User: The target is an HTH marR-type domain-containing protein from Sphaerotilaceae.

Target sequence: MTEDARRGRAGNSPQRVDAAASRSAPRSLASPGALFGSPEFLFRRAHQLAVAAFSESCRHLDLTPSQYAVLFMLREVGDASQNELGRMVALDRSTTSVVLRSLSERRLVREHADPTDLRKKRLRLSDAGRLLLGEAERLCASSSRQLLDTLGQEKAAQLLDLLVELSNGARPQGPG

Starting minibinder: SDELEEFIEYMAEFVAENPSKEDLPEAIKVFDSIFKHYVKKSSYSEKDNEAVKAYKDIIKALEK

Co-folded model of the target and the binder:
Amino acid sequence: MTEDARRGRAGNSPQRVDAAASRSAPRSLASPGALFGSPEFLFRRAHQLAVAAFSESCRHLDLTPSQYAVLFMLREVGDASQNELGRMVALDRSTTSVVLRSLSERRLVREHADPTDLRKKRLRLSDAGRLLLGEAERLCASSSRQLLDTLGQEKAAQLLDLLVELSNGARPQGPG
Amino acid sequence: SDELEEFIEYMAEFVAENPSKEDLPEAIKVFDSIFKHYVKKSSYSEKDNEAVKAYKDIIKALEK
């Protein structure tokens, strides 16, 4: 029975100084401000907030934002290949495959052969998928509005407009 | 309870769209899961009796 020891743990504990120590931190405090002001950190933090808001509203549906996006796009386009879906919802190929397998195992999407190439699969909503999507959409309308409430309506609209511009990038063809 | 009533109205609209019989077993599982969530979340009251009856009637109709 050794009870002396322990070191080790690790000890460490600590720093639960939280990120919240900077939650209302003065802007003049820059350390670790280069990270907290970086696009990489800010987008990841915003994504975490969006996922948390979605999950709070839709946890009882057992549905993730990526699954929701895939169901949503299938309703909009009727059917699509896996590659088309991944591009439309901004997911890489492996993530798209995992999402589609999960949805297929729940019978929320169905596969059928591509009539022009039987080796390819096309996907569409089942009626169960359409049902679940409609309920999630009702809940998400409220959740999306609440996510940005702290900014107020004007700033929330500006933020979304800027994110749309960023996502579209420079126009592929000059307007001129 | 308002959420339960809204869900029951959504169910009725979905059924009116004439869903495929092949999908009915999975659709009914989804309905049941959502229904149980809203019943548990609501502080059950006499208003909820009509919504619960409507739910059961819709499920019976789908299972025929």
């Amino acid at each position: 029975m050794t009870e002396d020891a322990r070191r080790g743990r690790a000890g460490n504990s600590p720093q639960r100084v939280d990120a919240a120590a900077s939650r209302s931190a003065p802007r003049s405090l820059a350390s670790p401000g280069a990270l907290f002001g970086s696009p990489e950190f800010l987008f990841r933090r915003a994504h975490q907030l969006a996922v948390a808001a979605f999950s709070e509203s839709c946890r009882h549906l057992d549905l993730t934002p990526s699954q929701y996006a895939v169901l949503f796009m299938l309703r909009e386009v009727g059917d699509a290949s896996q590659n088309e879906l991944g591009r439309m919802v901004a997911l890489d190929r492996s993530t798209t495959s995992v999402v589609l397998r999960s949805l297929s195992e729940r019978r929320l999407v169905r596969e059928h052969a591509d009539p022009t190439d039987l080796r390819k699969k096309r996907l569409r909503l089942s009626d169960a998928g359409r049902l679940l999507l409609g309920e999630a959409e009702r809940l998400c309308a409220s959740s999306s509005r609440q996510l940005l409430d702290t900014l107020g309506q004007e700033k929330a609209a500006q933020l979304l407009d800027l994110l749309v511009e960023l996502s579209n990038g420079a126009r592929p063809q000059g307007p001129g | 309870s308002d959420e339960l009533e809204e869900f029951i109205e959504y169910m009725a609209e979905f059924v009116a769209e004439n869903p495929s019989k092949e999908d009915l077993p999975e659709a009914i599982k989804v309905f049941d899961s959502i229904f149980k969530h809203y019943v548990k979340k609501s502080s059950y009251s006499e208003k909820d009796n009509e919504a619960v009856k409507a739910y059961k009637d819709i499920i019976k109709a789908l299972e025929k």

All structures and outcomes here are computed, not measured. Would the binder bind better or worse after E26D?

Expert: Far better, by prediction. Binder Glu26, in helix 2, only rests against target Arg107, while Asp26 also forms a salt bridge with it. The shorter side chain probably positions the charge better. This variant becomes the template.

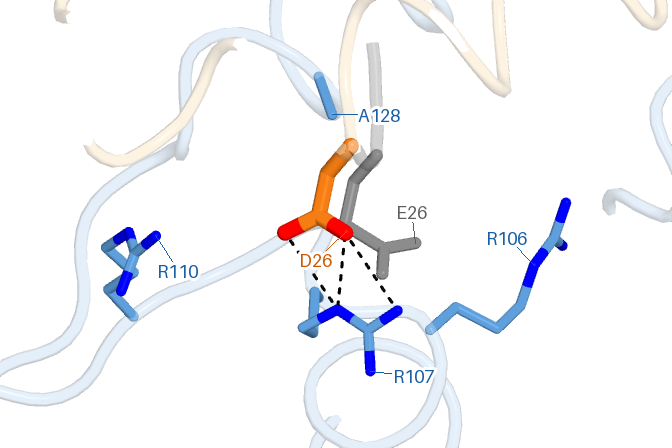
E26D near target Arg107 and Arg110, with the old side chain gray, the new one orange and target residues blue. These views use one predicted model apiece and draw its polar contacts as dashes; the text counts only contacts that most of the models share.

User: Should Y10F go into the affinity-maturation round?

Expert: No; it is predicted to undermine binding. In binder helix 1, either ring lies against target Leu131, Gly134, Glu135 and Arg138. Phenylalanine lacks the hydroxyl that hydrogen-bonds to the backbone of target Arg130 and Leu131, which may explain the loss. The template keeps Tyr10.

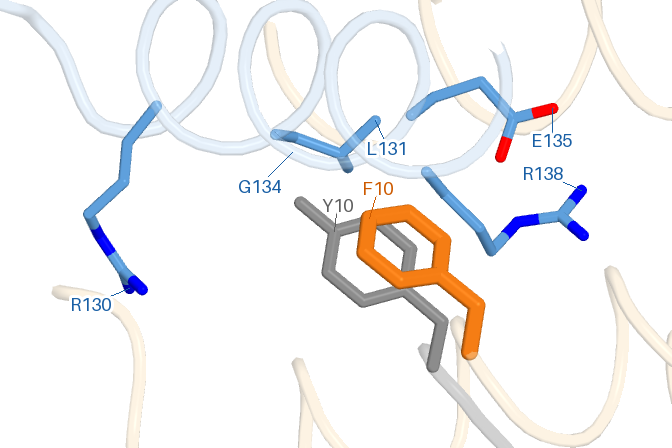
Y10F beside target Arg130, Leu131, Gly134, Glu135 and Arg138.

User: Does P19V cost us anything in binding?

Expert: No, it gains predicted binding. Proline and valine both touch target Asp127 from a binder loop. Elsewhere, the backbone of binder Asn18 gains a hydrogen bond to target Arg130, while binder Tyr10 loses its bond to that residue and binder Tyr38 stops packing against target Glu135. Removing proline may let the loop settle more favourably. Val19 joins the template.

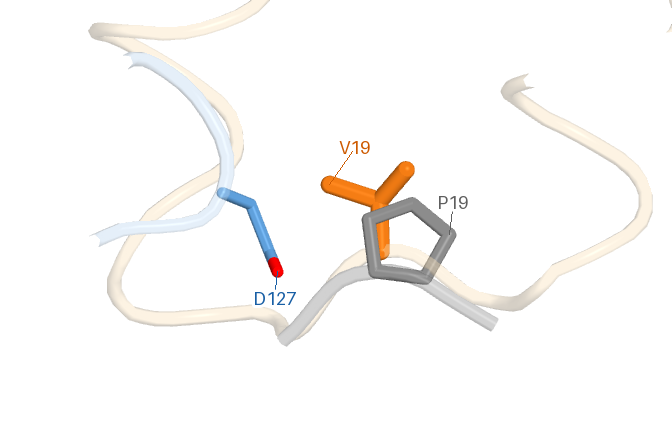
P19V beside target Asp127.

User: What happens to affinity when F7Y is introduced?

Expert: Predicted affinity holds steady. Both rings lean on target Glu135 from helix 1, and the added hydroxyl finds no new partner. The template keeps Phe7.

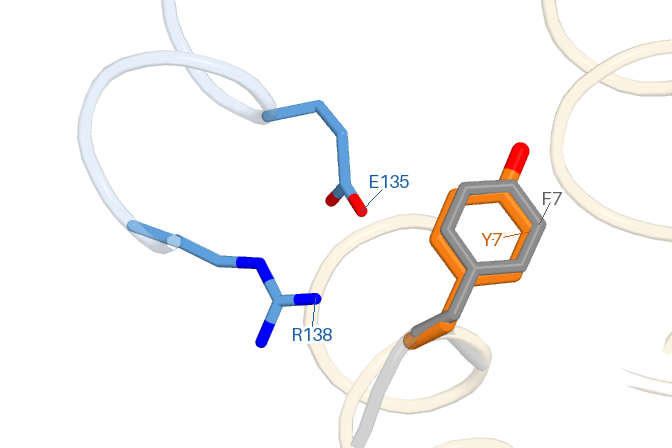
F7Y near target Glu135 and Arg138.

User: Comment on whether E17D favours or disfavours binding.

Expert: It is expected to do neither. Glu17, in the binder's loop, forms a salt bridge with target Arg130, which Asp17 hardly reaches. Binder Phe7 also loses contact with target Glu135, so neither interaction seems essential. Glu17 stays.

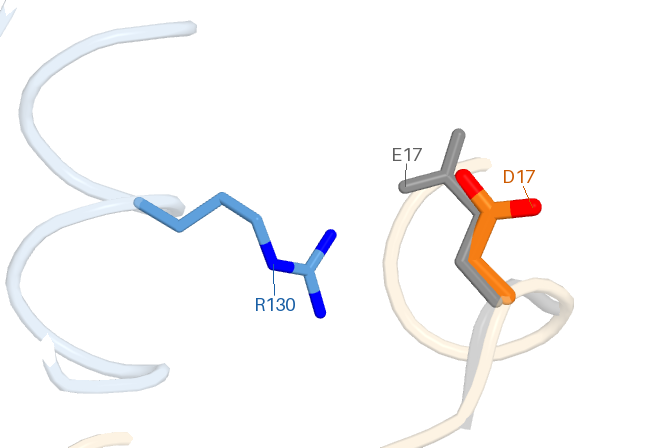
E17D near target Arg130.

User: Would the binder bind better or worse after D26E?

Expert: Worse, according to the prediction. In this template, binder Asp26 forms salt bridges with target Arg107 and Arg110, whereas glutamate merely touches Arg107. The charge is unchanged, so this reversal supports the idea that length matters here. Asp26 stays.

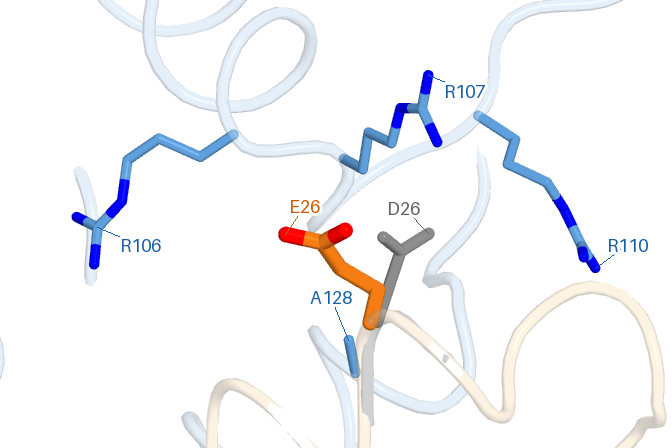
D26E near target Arg107 and Arg110.

User: Should A27V go into the maturation round?

Expert: Yes; it is predicted to boost binding. Binder Ala27, in helix 2, only grazes target Ala128 and Leu131, while valine sits against target Asp127 and Ala128. Its two extra methyl groups plausibly fill a small gap. Val27 joins the template.

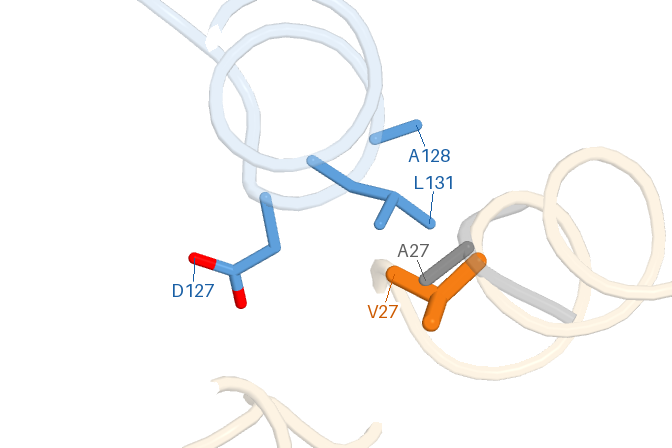
A27V beside target Asp127, Ala128 and Leu131.

User: Does Y10F cost us anything on this template?

Expert: No cost; modelled binding holds. The ring keeps its packing but loses the hydrogen bond to the backbone of target Leu131, while binder Tyr38 gains one to target Arg138. That gain, or having only one backbone bond to lose this time, may explain why the substitution is now tolerated. The template retains Tyr10.

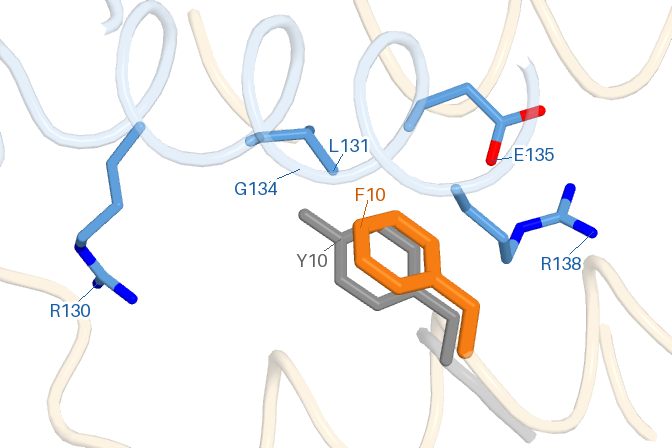
Y10F with target Arg130, Leu131, Gly134, Glu135 and Arg138.

User: What happens to affinity with E6Q?

Expert: Computed affinity stays about level. The salt bridge from binder Glu6, in helix 1, to target Arg138 becomes a hydrogen bond, and binder Phe7 loses contact with target Glu135. A neutral polar partner appears sufficient here. Glu6 stays.

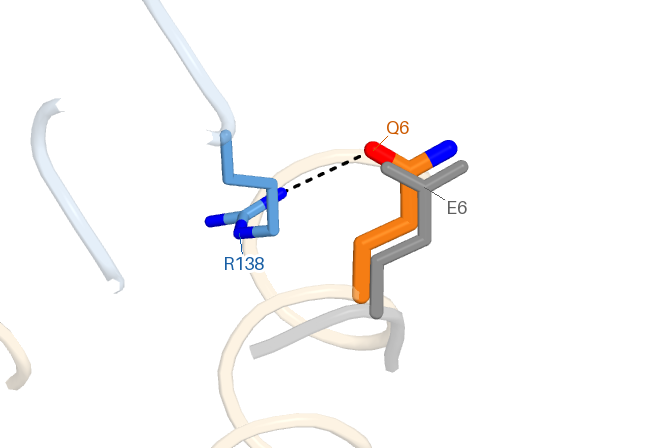
E6Q beside target Arg138.

User: Does A61S favour or disfavour binding?

Expert: Neither, by prediction. Neither alanine nor serine makes lasting contact with the target from this position in binder helix 3. The template keeps Ala61.

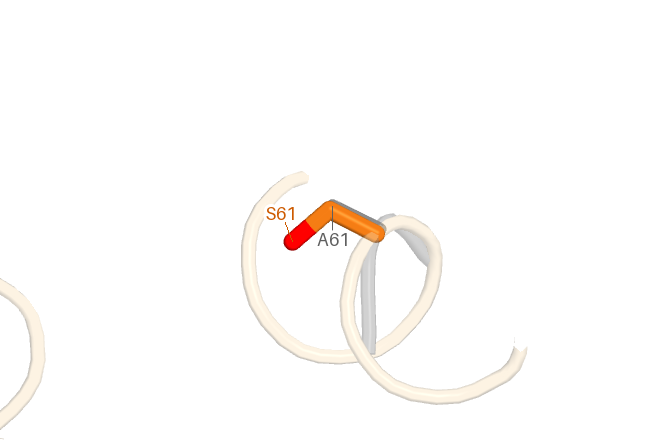
A61S, with no target residue close enough to draw.

User: Would binding be better or worse after D23K?

Expert: Far worse, as modelled. Binder Asp23, in helix 2, forms a salt bridge with target Arg110 and hydrogen-bonds to the backbone of target Asp127, despite that residue's like charge. Lysine holds no stable contact, and Arg110 may repel it. Binder Glu17 and Asn18 also lose their links to target Arg130, as does binder Phe7 with target Glu135. Asp23 stays.

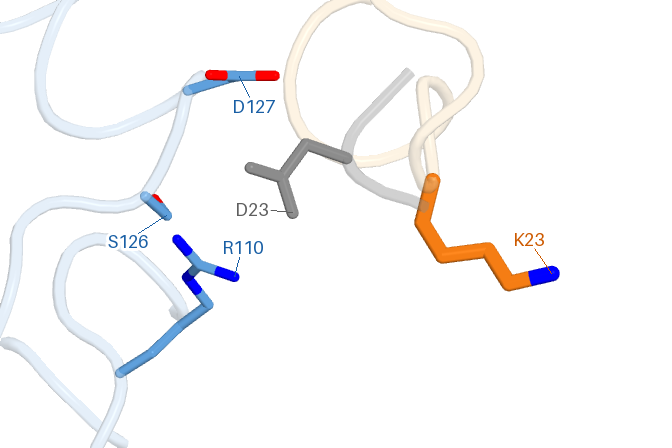
D23K near target Arg110, Ser126 and Asp127.

User: Should Y10H go into the maturation round?

Expert: No; it is expected to weaken binding. Histidine touches and hydrogen-bonds to target Arg138, but gives up tyrosine's contacts with target Leu131, Gly134 and Glu135, including the backbone bond. The smaller, more polar ring probably covers this patch less well. The template keeps Tyr10.

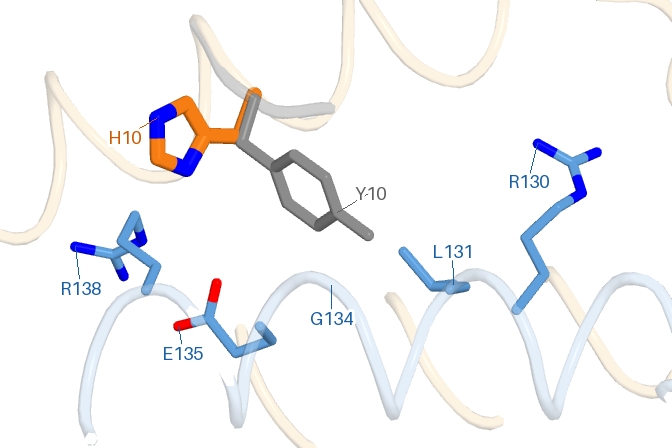
Y10H near target Leu131, Gly134, Glu135 and Arg138.

User: Does D23L cost us anything?

Expert: Yes, a great deal of predicted binding is lost. Leucine only brushes target Arg110, Ser126 and Asp127, without aspartate's salt bridge or hydrogen bond, and binder Glu22 loses its own bridge to Arg110. Since both neutral and positive replacements fare badly, the carboxylate's interactions seem to be what counts. Asp23 stays.

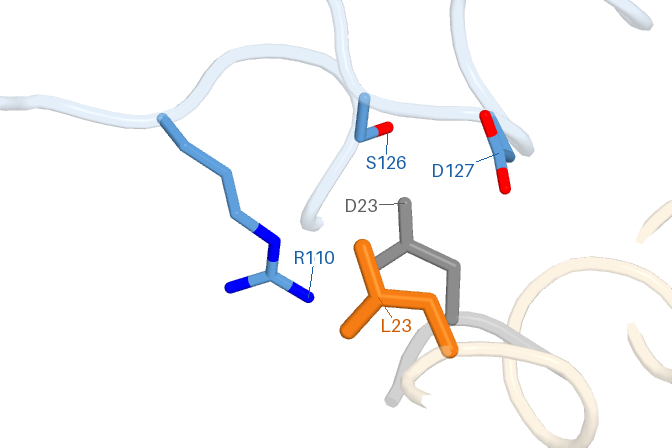
D23L near target Arg110, Ser126 and Asp127.

User: What happens to affinity when F7D is introduced?

Expert: Predicted affinity falls sharply. Aspartate gains a salt bridge to target Arg138, but puts a negative charge beside target Glu135, where the ring rests in the template. Binder Glu17 also loses its bridge to target Arg130. Repulsion and lost aromatic bulk likely outweigh the new pairing. Phe7 stays.

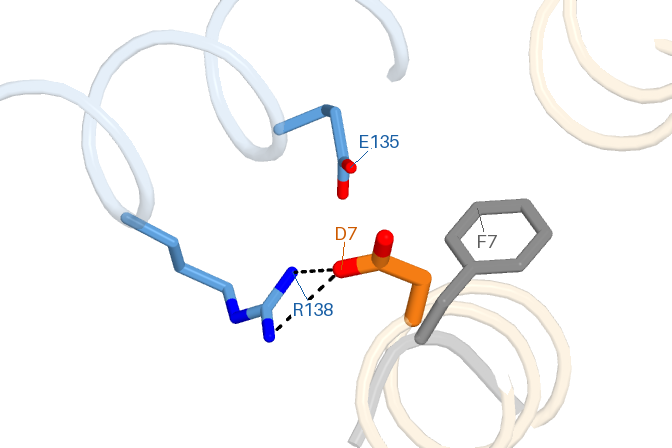
F7D near target Glu135 and Arg138.

User: Comment on whether F14Y favours or disfavours binding.

Expert: It strongly disfavours binding in the prediction. Binder Phe14, in helix 1, lies against target Arg130 and Leu131. Tyrosine keeps both contacts and adds a hydrogen bond to the backbone of target Asp127, so the contacts do not explain the drop. Phe14 stays.

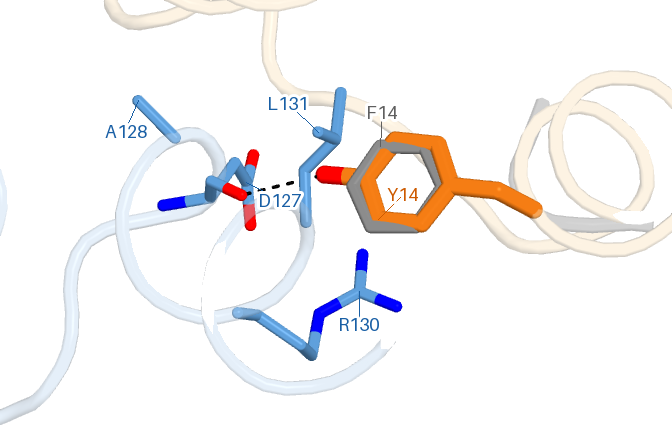
F14Y beside target Asp127, Ala128, Arg130 and Leu131.

User: Would the binder bind better or worse after F14I?

Expert: Worse, by prediction. Isoleucine still touches target Leu131 but no longer Arg130, and binder Tyr10 loses contact with target Arg138. The branched side chain probably cannot span the surface that the flat ring covers. The template keeps Phe14.

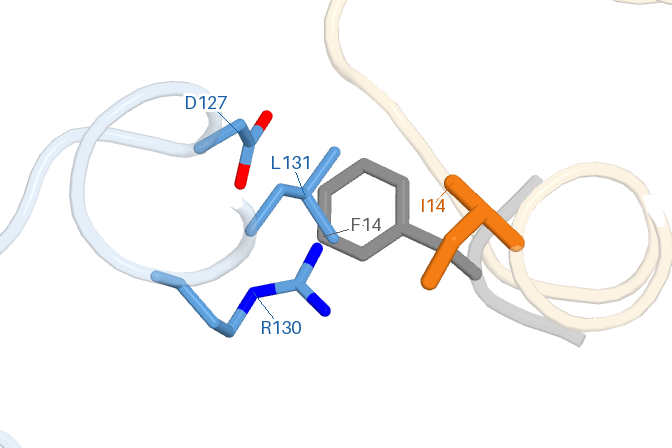
F14I near target Asp127, Arg130 and Leu131.

User: Which design is best overall?

Expert: The template carrying E26D, P19V and A27V. It is predicted to bind far better than the starting design, and its interface is modelled with confidence.

Its sequence: SDELEEFIEYMAEFVAENVSKEDLPDVIKVFDSIFKHYVKKSSYSEKDNEAVKAYKDIIKALEK

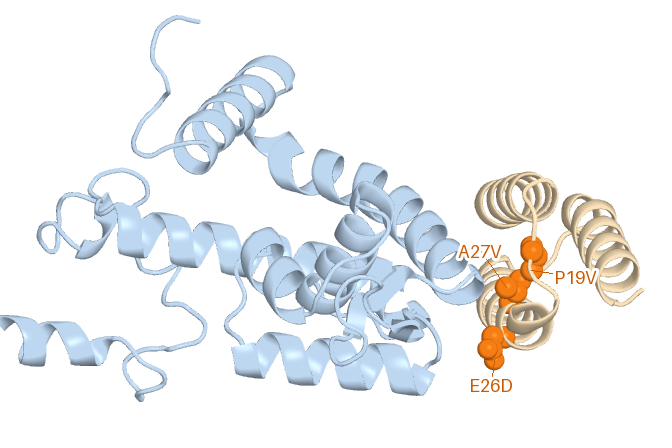
The final complex, with the target pale blue, the binder pale orange and the side chains from E26D, P19V and A27V as orange spheres.

User: What does this target want from a binder?

Expert: The predictions favour aspartates at binder positions 23 and 26, facing target Arg110 and Arg107, and valines at 19 and 27. Along the target helix from Arg130 to Arg138, they favour aromatic binder residues: phenylalanine or tyrosine at 7, phenylalanine at 14, and tyrosine at 10, where phenylalanine is tolerated only on the later template. Binder Val30, Phe31, Ile34, His37 and Tyr38 extend the interface across target Leu131, Leu132, Glu135, Leu61 and His60, though no variant tests them.

Binder positions 6, 17 and 61 accept the mild substitutions tried. For predicted binding, the residues to avoid are lysine or leucine at 23, glutamate at 26, aspartate at 7, histidine at 10, and tyrosine or isoleucine at 14.